# Reshaping a minibinder against a TfoX N-terminal domain protein

The target is a TfoX N-terminal domain-containing protein from Actinomycetes.

Target sequence: MKMPKHTDEDKARFRDLVPEGPGVEVKPMFGSLGAFVNGNMFAGLFSPNIGVKLDPESLEELRGIEGSGPFGPAERPMGGYLSLPATFTDEQATAWVERAREYVATLPPKVKKPKPATKA

Starting binder sequence: STEGMTEAELRRLIRRLIRMVIRRGLEMGAPREMAEMFRERFEEMARYYPLRDLIAVLEEALRELQ

Computed backbone of the complex, before any changes:
Amino acid sequence: MKMPKHTDEDKARFRDLVPEGPGVEVKPMFGSLGAFVNGNMFAGLFSPNIGVKLDPESLEELRGIEGSGPFGPAERPMGGYLSLPATFTDEQATAWVERAREYVATLPPKVKKPKPATKA
Amino acid sequence: STEGMTEAELRRLIRRLIRMVIRRGLEMGAPREMAEMFRERFEEMARYYPLRDLIAVLEEALRELQ
């Protein structure tokens, strides 16, 4: 029986693909990982897929590569994201994740919000 | 422990755990669309996979958000 879940191997690979740098954080979320720069997500792992957020020109380039696809809810994919082809080498994937970080780093930073009062 | 729970009880627990994981992820800054994608995946998996296996995965996801 095969369940789509996030393996330790997938998480380790994702961490290795994300460049270290000022303002960069890799956070656990939803049983998986997300990569943030200045509080904005630029890459997410949702096994087996890795999604990256890109400027429109880079999106068009990636969309033209066989094996790329939508990232996000089935009927409402996340705007500005594509999933990387499964056939990418680690070097190819790293390059696209870095392009995503560079792009998202140009966006207004997100200020951390205080936790709201919890409803019952 | 899920020992002795009915299918309906297991499904209610799954929905509760999904809600808890989503709340924690959103508090950590995750995009709302990713929370929706997570809900869709687990609701779909609950139609086809052993419910106790899904509960174990959800409980692990909650522990990782600690």

All structures and binding outcomes here are computed predictions, untested by experiment.

## Trial 1: Glu36Leu

Binder Glu36, in helix 2, rests against target Pro73 and forms a salt bridge with target Arg76. With Glu36Leu, the binder is predicted to bind about as strongly as before.

Leucine gives up the salt bridge and only grazes Pro73, which suggests that this ion pair contributes little. The starting design remains the template, the best design so far.

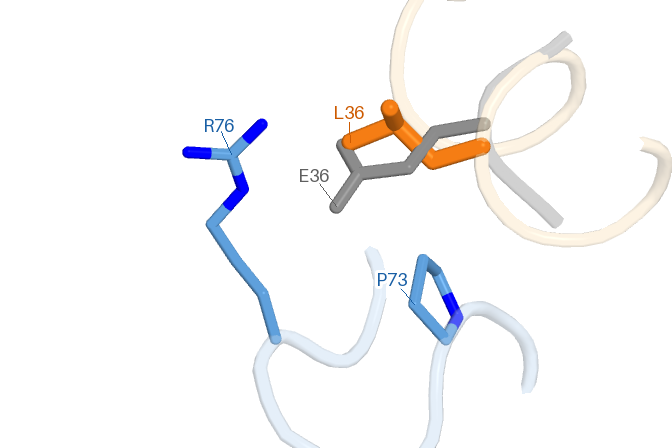
Glu36Leu, with the old side chain in gray, the new one in orange, and target Pro73 and Arg76 in blue. Throughout, dashed lines are the polar contacts of just the one model drawn; the text goes by what most predictions agree on, which may be fewer bonds.

## Trial 2: Ala35Thr

Binder Ala35, also in helix 2, lies against target Phe30. The predicted effect of Ala35Thr on binding: a probable wash.

Threonine keeps the Phe30 contact, so there appears to be room for a slightly larger side chain but no reward for it. The template is unchanged.

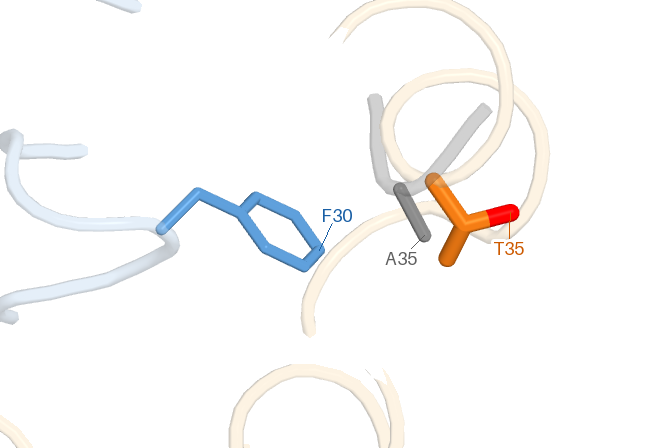
Ala35Thr beside target Phe30.

## Trial 3: Pro31Ile

Binder Pro31, in the loop between helices 1 and 2, touches target Met41 and Met78. The Pro31Ile variant's modelled affinity is higher than the template's.

Isoleucine meets the same methionines. Elsewhere, binder Ile22 gains contact with target Phe30, and binder Phe38 with target Ser32 and Phe46, so the benefit may come from a resettling of the interface. Pro31Ile enters the template.

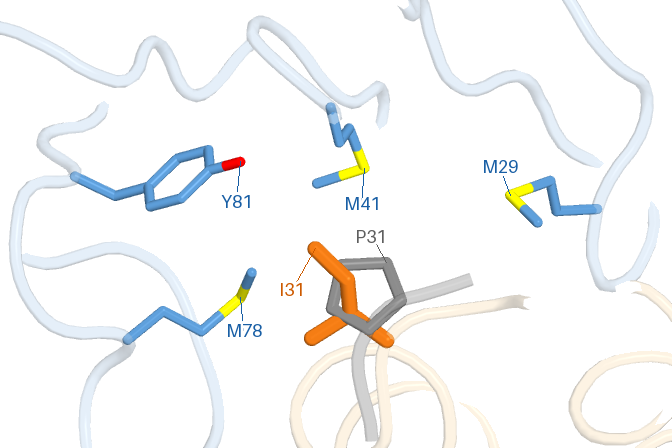
Pro31Ile among target Met29, Met41, Met78 and Tyr81.

## Trial 4: Val21Ile/Ile22Tyr/Ala35Asp/Glu64Asp

Binder Val21 and Ile22, in helix 1, join Ala35 around target Phe30. Binder Glu64, in helix 3, pairs with target Lys11 and touches target Pro28. Predicted affinity for this variant drops steeply.

No reliable bound arrangement emerges, so new contacts cannot be read. Extra bulk and a charge beside Phe30 are plausible causes, though no single replacement can be blamed. The template stands.

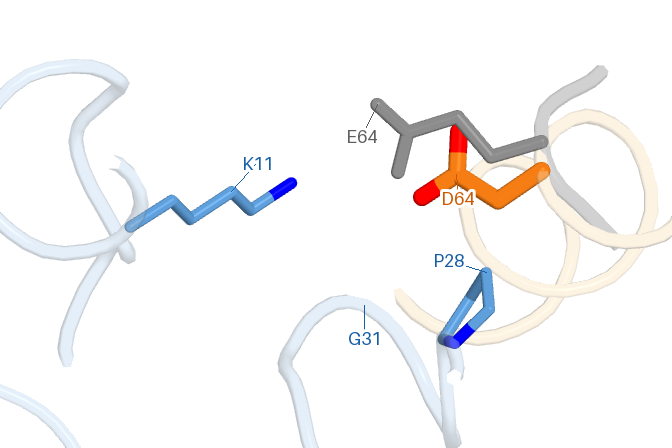
Glu64Asp with target Lys11, Pro28 and Gly31.

## Trial 5: Glu40Gln

In the template, Glu40 of helix 2 only brushes target Pro73. If the binder carries Glu40Gln, it is expected to bind more strongly.

Glutamine forms a hydrogen bond with target Glu75. The likely advantage is that a neutral amide can donate to a carboxylate that glutamate would repel. Glu40Gln is carried forward.

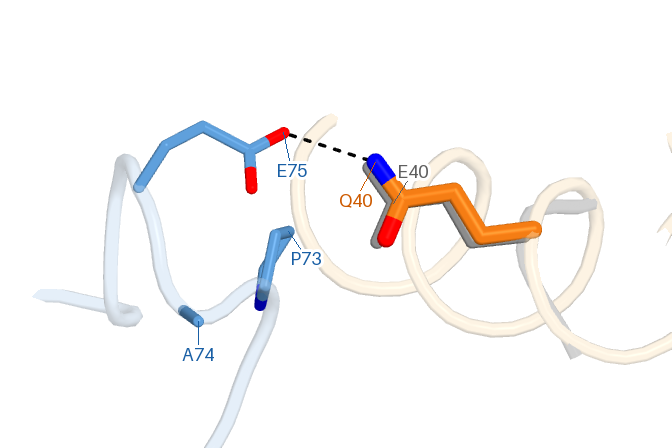
Glu40Gln near target Pro73, Ala74 and Glu75.

## Trial 6: Leu65Met

Binder Leu65, near the end of helix 3, lightly touches target Pro28 and Met29. The computed verdict on Leu65Met: probable impairment, and a large one.

Methionine settles against target Pro28, Met29 and Phe30. Meanwhile, binder Ile22, Glu33 and Met34 lose their respective contacts with target Phe30, Arg76 and Met29. In this template, a closer local fit may cost packing elsewhere. The variant is set aside.

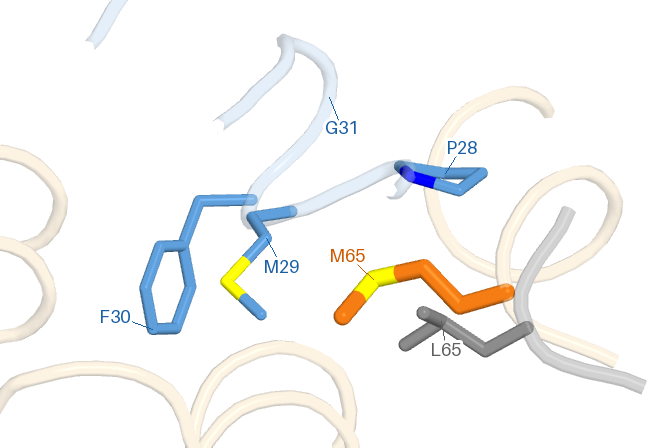
Leu65Met with target Pro28, Met29, Phe30 and Gly31.

## Trial 7: Ile31Pro/Glu33Gly/Tyr48Glu/Leu65Met

Binder Ile31 contacts target Met41, Met78 and Tyr81, while Glu33, early in helix 2, contacts target Pro73, Arg76 and Met78. Binder Tyr48, late in that helix, has no steady partner, and Leu65 grazes target Pro28 and Met29. Compared with the template's, this variant's predicted affinity is far higher.

The restored Pro31 keeps both methionine contacts, Gly33 only skims Pro73 and Met78, and Glu48 just reaches target Met1. Binder Met65 and Met28 now lie against target Met29, and binder Phe42 against target Phe30.

Leu65Met alone is harmful in trial 6, so its effect may depend on the other replacements, or they may outweigh it. None can take sole credit, and all four pass into the template.

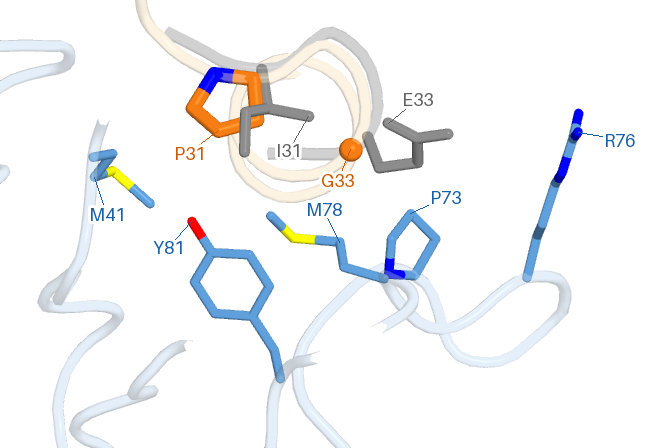
Ile31Pro/Glu33Gly with target Met41, Pro73, Arg76, Met78 and Tyr81.

## Trial 8: Gly29Tyr/Phe38Tyr/Tyr49Gln/Glu64Asp

In the binder's loops, Gly29 skims target Phe36 and Lys110, and Tyr49 rests on target Met1 and Met3. Binder Phe38, in helix 2, contacts target Phe30, Ser32 and Phe46, while Glu64 pairs with target Lys11 and touches Pro28. Predicted affinity for the combination goes down.

Tyr29 lies along target Lys27 to Met29 and Phe36, hydrogen bonding to the Pro28 backbone. Tyr38 adds hydrogen bonds to target Ser32 and the Leu45 backbone. However, Gln49 retains little contact, the shorter Asp64 loses the salt bridge, and binder Met28 loses its backbone hydrogen bond to Lys27. These losses seem to outweigh the gains, and the template is kept.

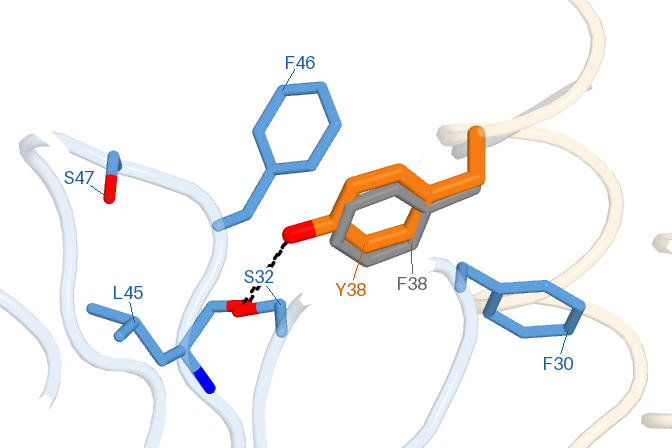
Phe38Tyr among target Phe30, Ser32, Leu45, Phe46 and Ser47.

## Trial 9: Gly25Val/Pro31Val/Tyr49Trp/Met65Val

Binder Gly25, in helix 1, lies just within reach of target Met29 and Phe30. Binder Pro31 contacts target Met41 and Met78, Tyr49 target Met1 and Met3, and Met65 target Met29. With these replacements, the binder is predicted to bind much less strongly.

The complex is too uncertain to interpret. Valine at position 25 might crowd the target where glycine leaves space, but this trial cannot separate the causes. Nothing is carried forward.

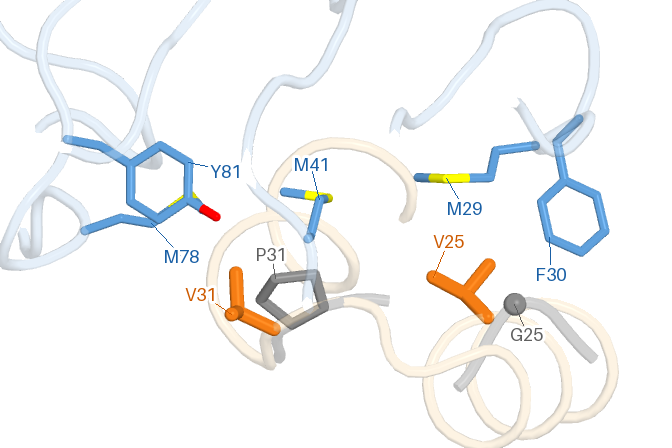
Gly25Val/Pro31Val with target Met29, Phe30, Met41, Met78 and Tyr81.

## Trial 10: Arg41Met

Binder Arg41, in helix 2, leans on target Phe46 and hydrogen bonds to the backbone of target Ser47. The forecast for Arg41Met: probably no real change in binding.

Methionine preserves the Phe46 contact without the hydrogen bond, and binder Phe42 slips off target Phe30. Neither lost interaction appears essential. The template keeps arginine.

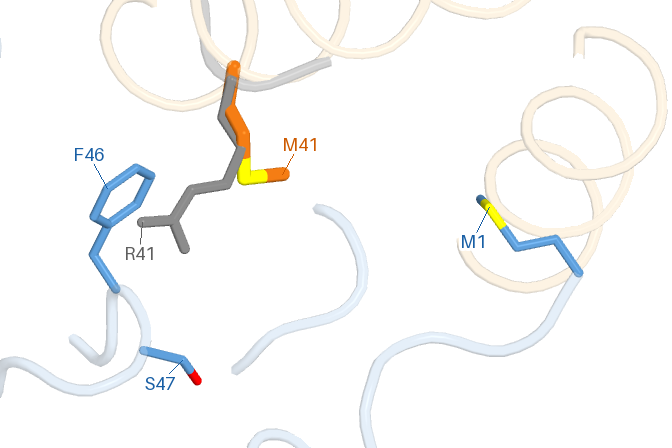
Arg41Met near target Met1, Phe46 and Ser47.

## Trial 11: Arg41Glu

This replacement reverses the charge of the binder residue that meets target Phe46 and Ser47. The Arg41Glu variant's computed affinity is about the same as the template's.

Glutamate still touches Phe46, forms a salt bridge with target Lys5, and both contacts and hydrogen bonds to target His6. Binder Phe38, Asp53 and Met65 also gain contacts, but Tyr49 leaves target Met3 and Glu64 loses its bridge to target Lys11. The changes plausibly cancel, and the template stays.

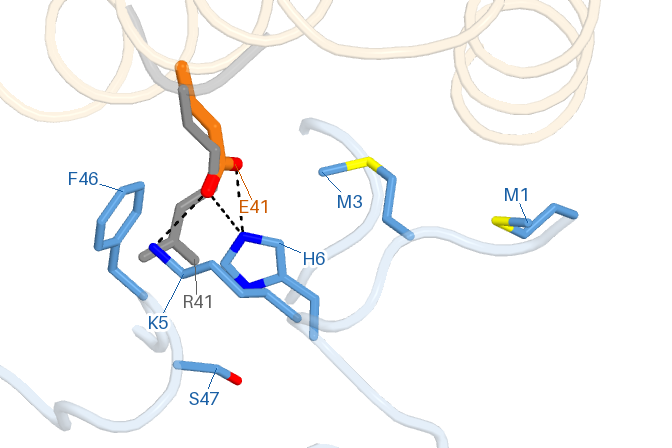
Arg41Glu with target Lys5, His6, Phe46 and Ser47.

## Trial 12: Met65Asn

Binder Met65 sits against target Met29. Predicted affinity for the Met65Asn variant falls sharply.

Asparagine makes only glancing contact with target Pro28 and Met29. Binder Ile22, Met28 and Phe38 also part from target Phe30, Met29 and Ser32, respectively. A short polar side chain probably supports this nonpolar patch poorly, loosening the wider interface. Met65 is retained.

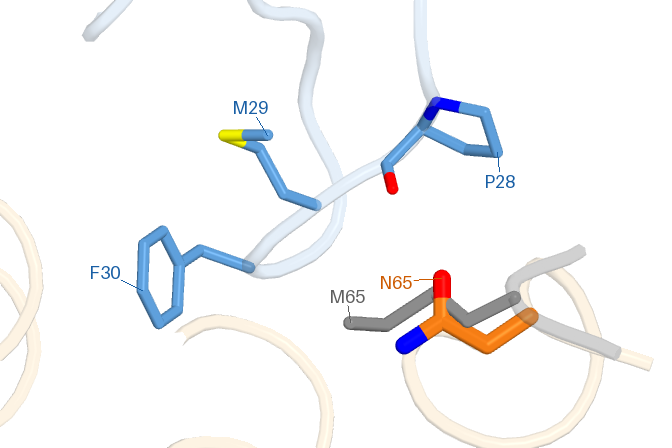
Met65Asn beside target Pro28, Met29 and Phe30.

## Trial 13: Phe38His

Binder Phe38 nestles among target Phe30, Ser32 and Phe46. Given Phe38His, the binder is expected to hold the target about as tightly.

Histidine loses Ser32 but still meets both phenylalanines, suggesting that a smaller, more polar ring can do the same job. The template keeps Phe38.

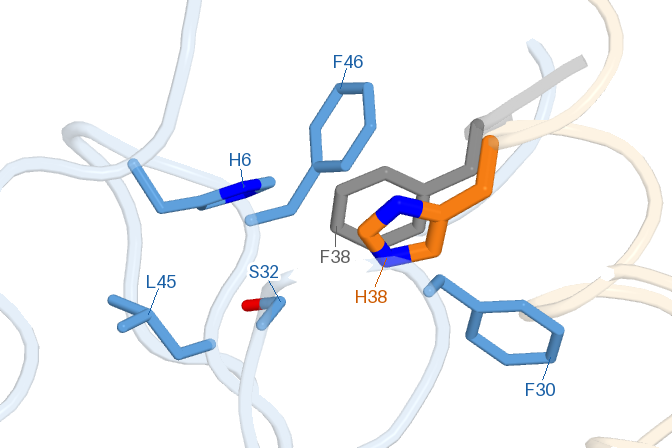
Phe38His among target His6, Phe30, Ser32, Leu45 and Phe46.

## Trial 14: Arg41Asp

A short acidic residue replaces binder Arg41, the partner of target Phe46 and the Ser47 backbone. The modelled effect of Arg41Asp: a probable wash.

Aspartate keeps Phe46 and drops the hydrogen bond, while binder Phe38 gains target His6 and binder Tyr49 gains target Lys2. Neither length nor charge seems critical at position 41. The template is unchanged.

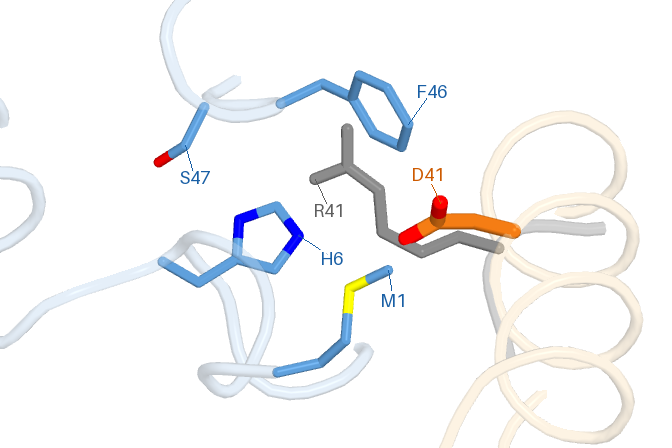
Arg41Asp near target Met1, His6, Phe46 and Ser47.

## Trial 15: Met34Ile/Phe38Tyr/Arg41Asn/Ala61Glu

Binder Met34, in helix 2, reaches target Met29, Phe30, Met41 and Met78. Binder Phe38 meets target Phe30, Ser32 and Phe46, and Arg41 target Phe46 and Ser47. Ala61, in helix 3, grazes target Phe30 and Gly31. This variant's predicted affinity is far lower than the template's.

Ile34 trades Met29 and Phe30 for target Phe71 and Tyr81. Tyr38 and Glu61 hydrogen bond to the target backbone at Leu45 and Gly31, respectively, and Asn41 keeps Phe46. Binder Ala30 loses target Met29, and binder Glu64 loses target Pro28. Poorer packing along target Pro28 to Phe30 may be responsible, though no replacement is isolated. The template stands.

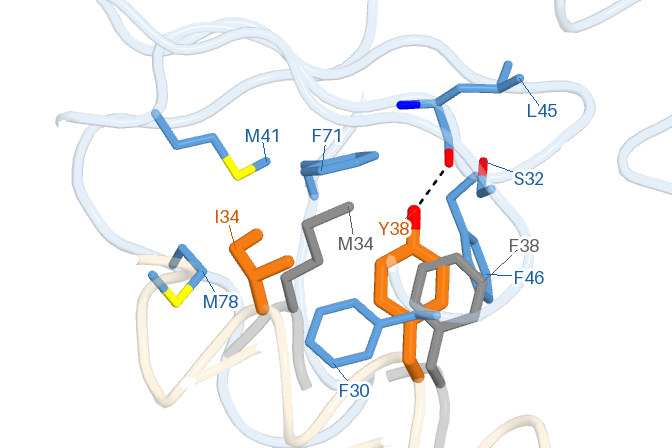
Met34Ile/Phe38Tyr with target Phe30, Met41, Leu45, Phe46, Phe71 and Met78.

## Trial 16: Arg41Pro/Glu44Leu/Val57Thr/Met65His

Binder Arg41 engages target Phe46 and Ser47, while Glu44, a turn along helix 2, has no steady partner. In helix 3, Val57 brushes target Pro4 and Met65 rests on target Met29. Predicted affinity for this variant goes down greatly.

Pro41 and His65 still touch Phe46 and Met29, respectively, Leu44 grazes target Met1, and Thr57 has no lasting contact. Binder Met28 loses target Met29, and binder Phe42 loses target Phe30. Proline may distort helix 2, or histidine may suit its nonpolar surroundings poorly. None of the four is adopted.

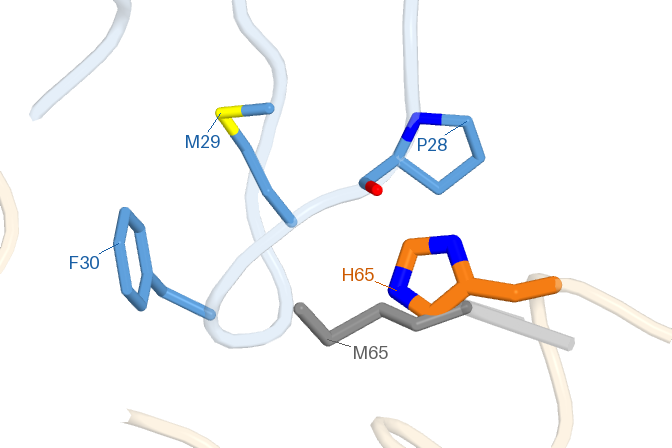
Met65His beside target Pro28, Met29 and Phe30.

## The best design and what the target favors

The trial 7 template ranks best, with predicted binding far better than the starting design's. It differs from the start by Glu33Gly/Glu40Gln/Tyr48Glu/Leu65Met, since position 31 returns to proline.

Final binder sequence: STEGMTEAELRRLIRRLIRMVIRRGLEMGAPRGMAEMFRQRFEEMAREYPLRDLIAVLEEALREMQ

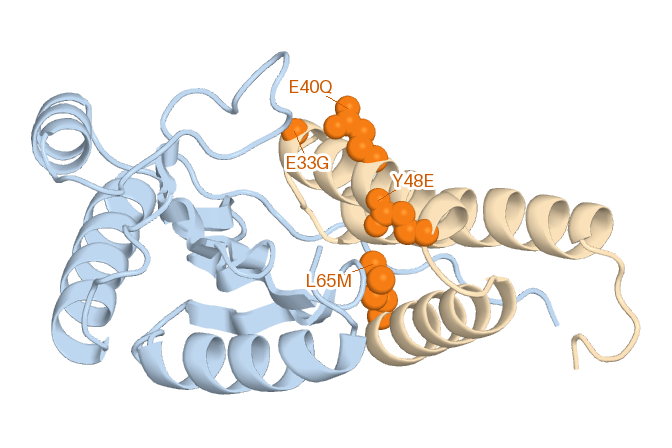
The final complex, with the target in pale blue, the binder in pale orange, and side chains that differ from the start as orange spheres.

The predictions favor nonpolar packing around target Met29 and Phe30, supplied by binder Val21, Ile22, Met28, Ala30, Met34, Ala35, Phe38, Phe42 and Met65. Binder Pro31 and Met34 cover target Met41 and Met78, while binder Met37 spans target Phe46 and the Phe71 to Pro73 loop. At the edges, a neutral amide at binder position 40 is preferred to an acid facing target Glu75. The best design also keeps Tyr49 on the target's N-terminal methionines and Glu64 paired with target Lys11, though neither is tested alone.

Individually, binder position 35 tolerates threonine, 36 leucine, 38 histidine, and 41 methionine or either acid. Position 65 is sensitive: methionine belongs to the best combination but does poorly alone in an earlier template, and asparagine is strongly disfavored. Above all, the predictions argue against disturbing the packing around target Met29 and Phe30, even in exchange for new hydrogen bonds.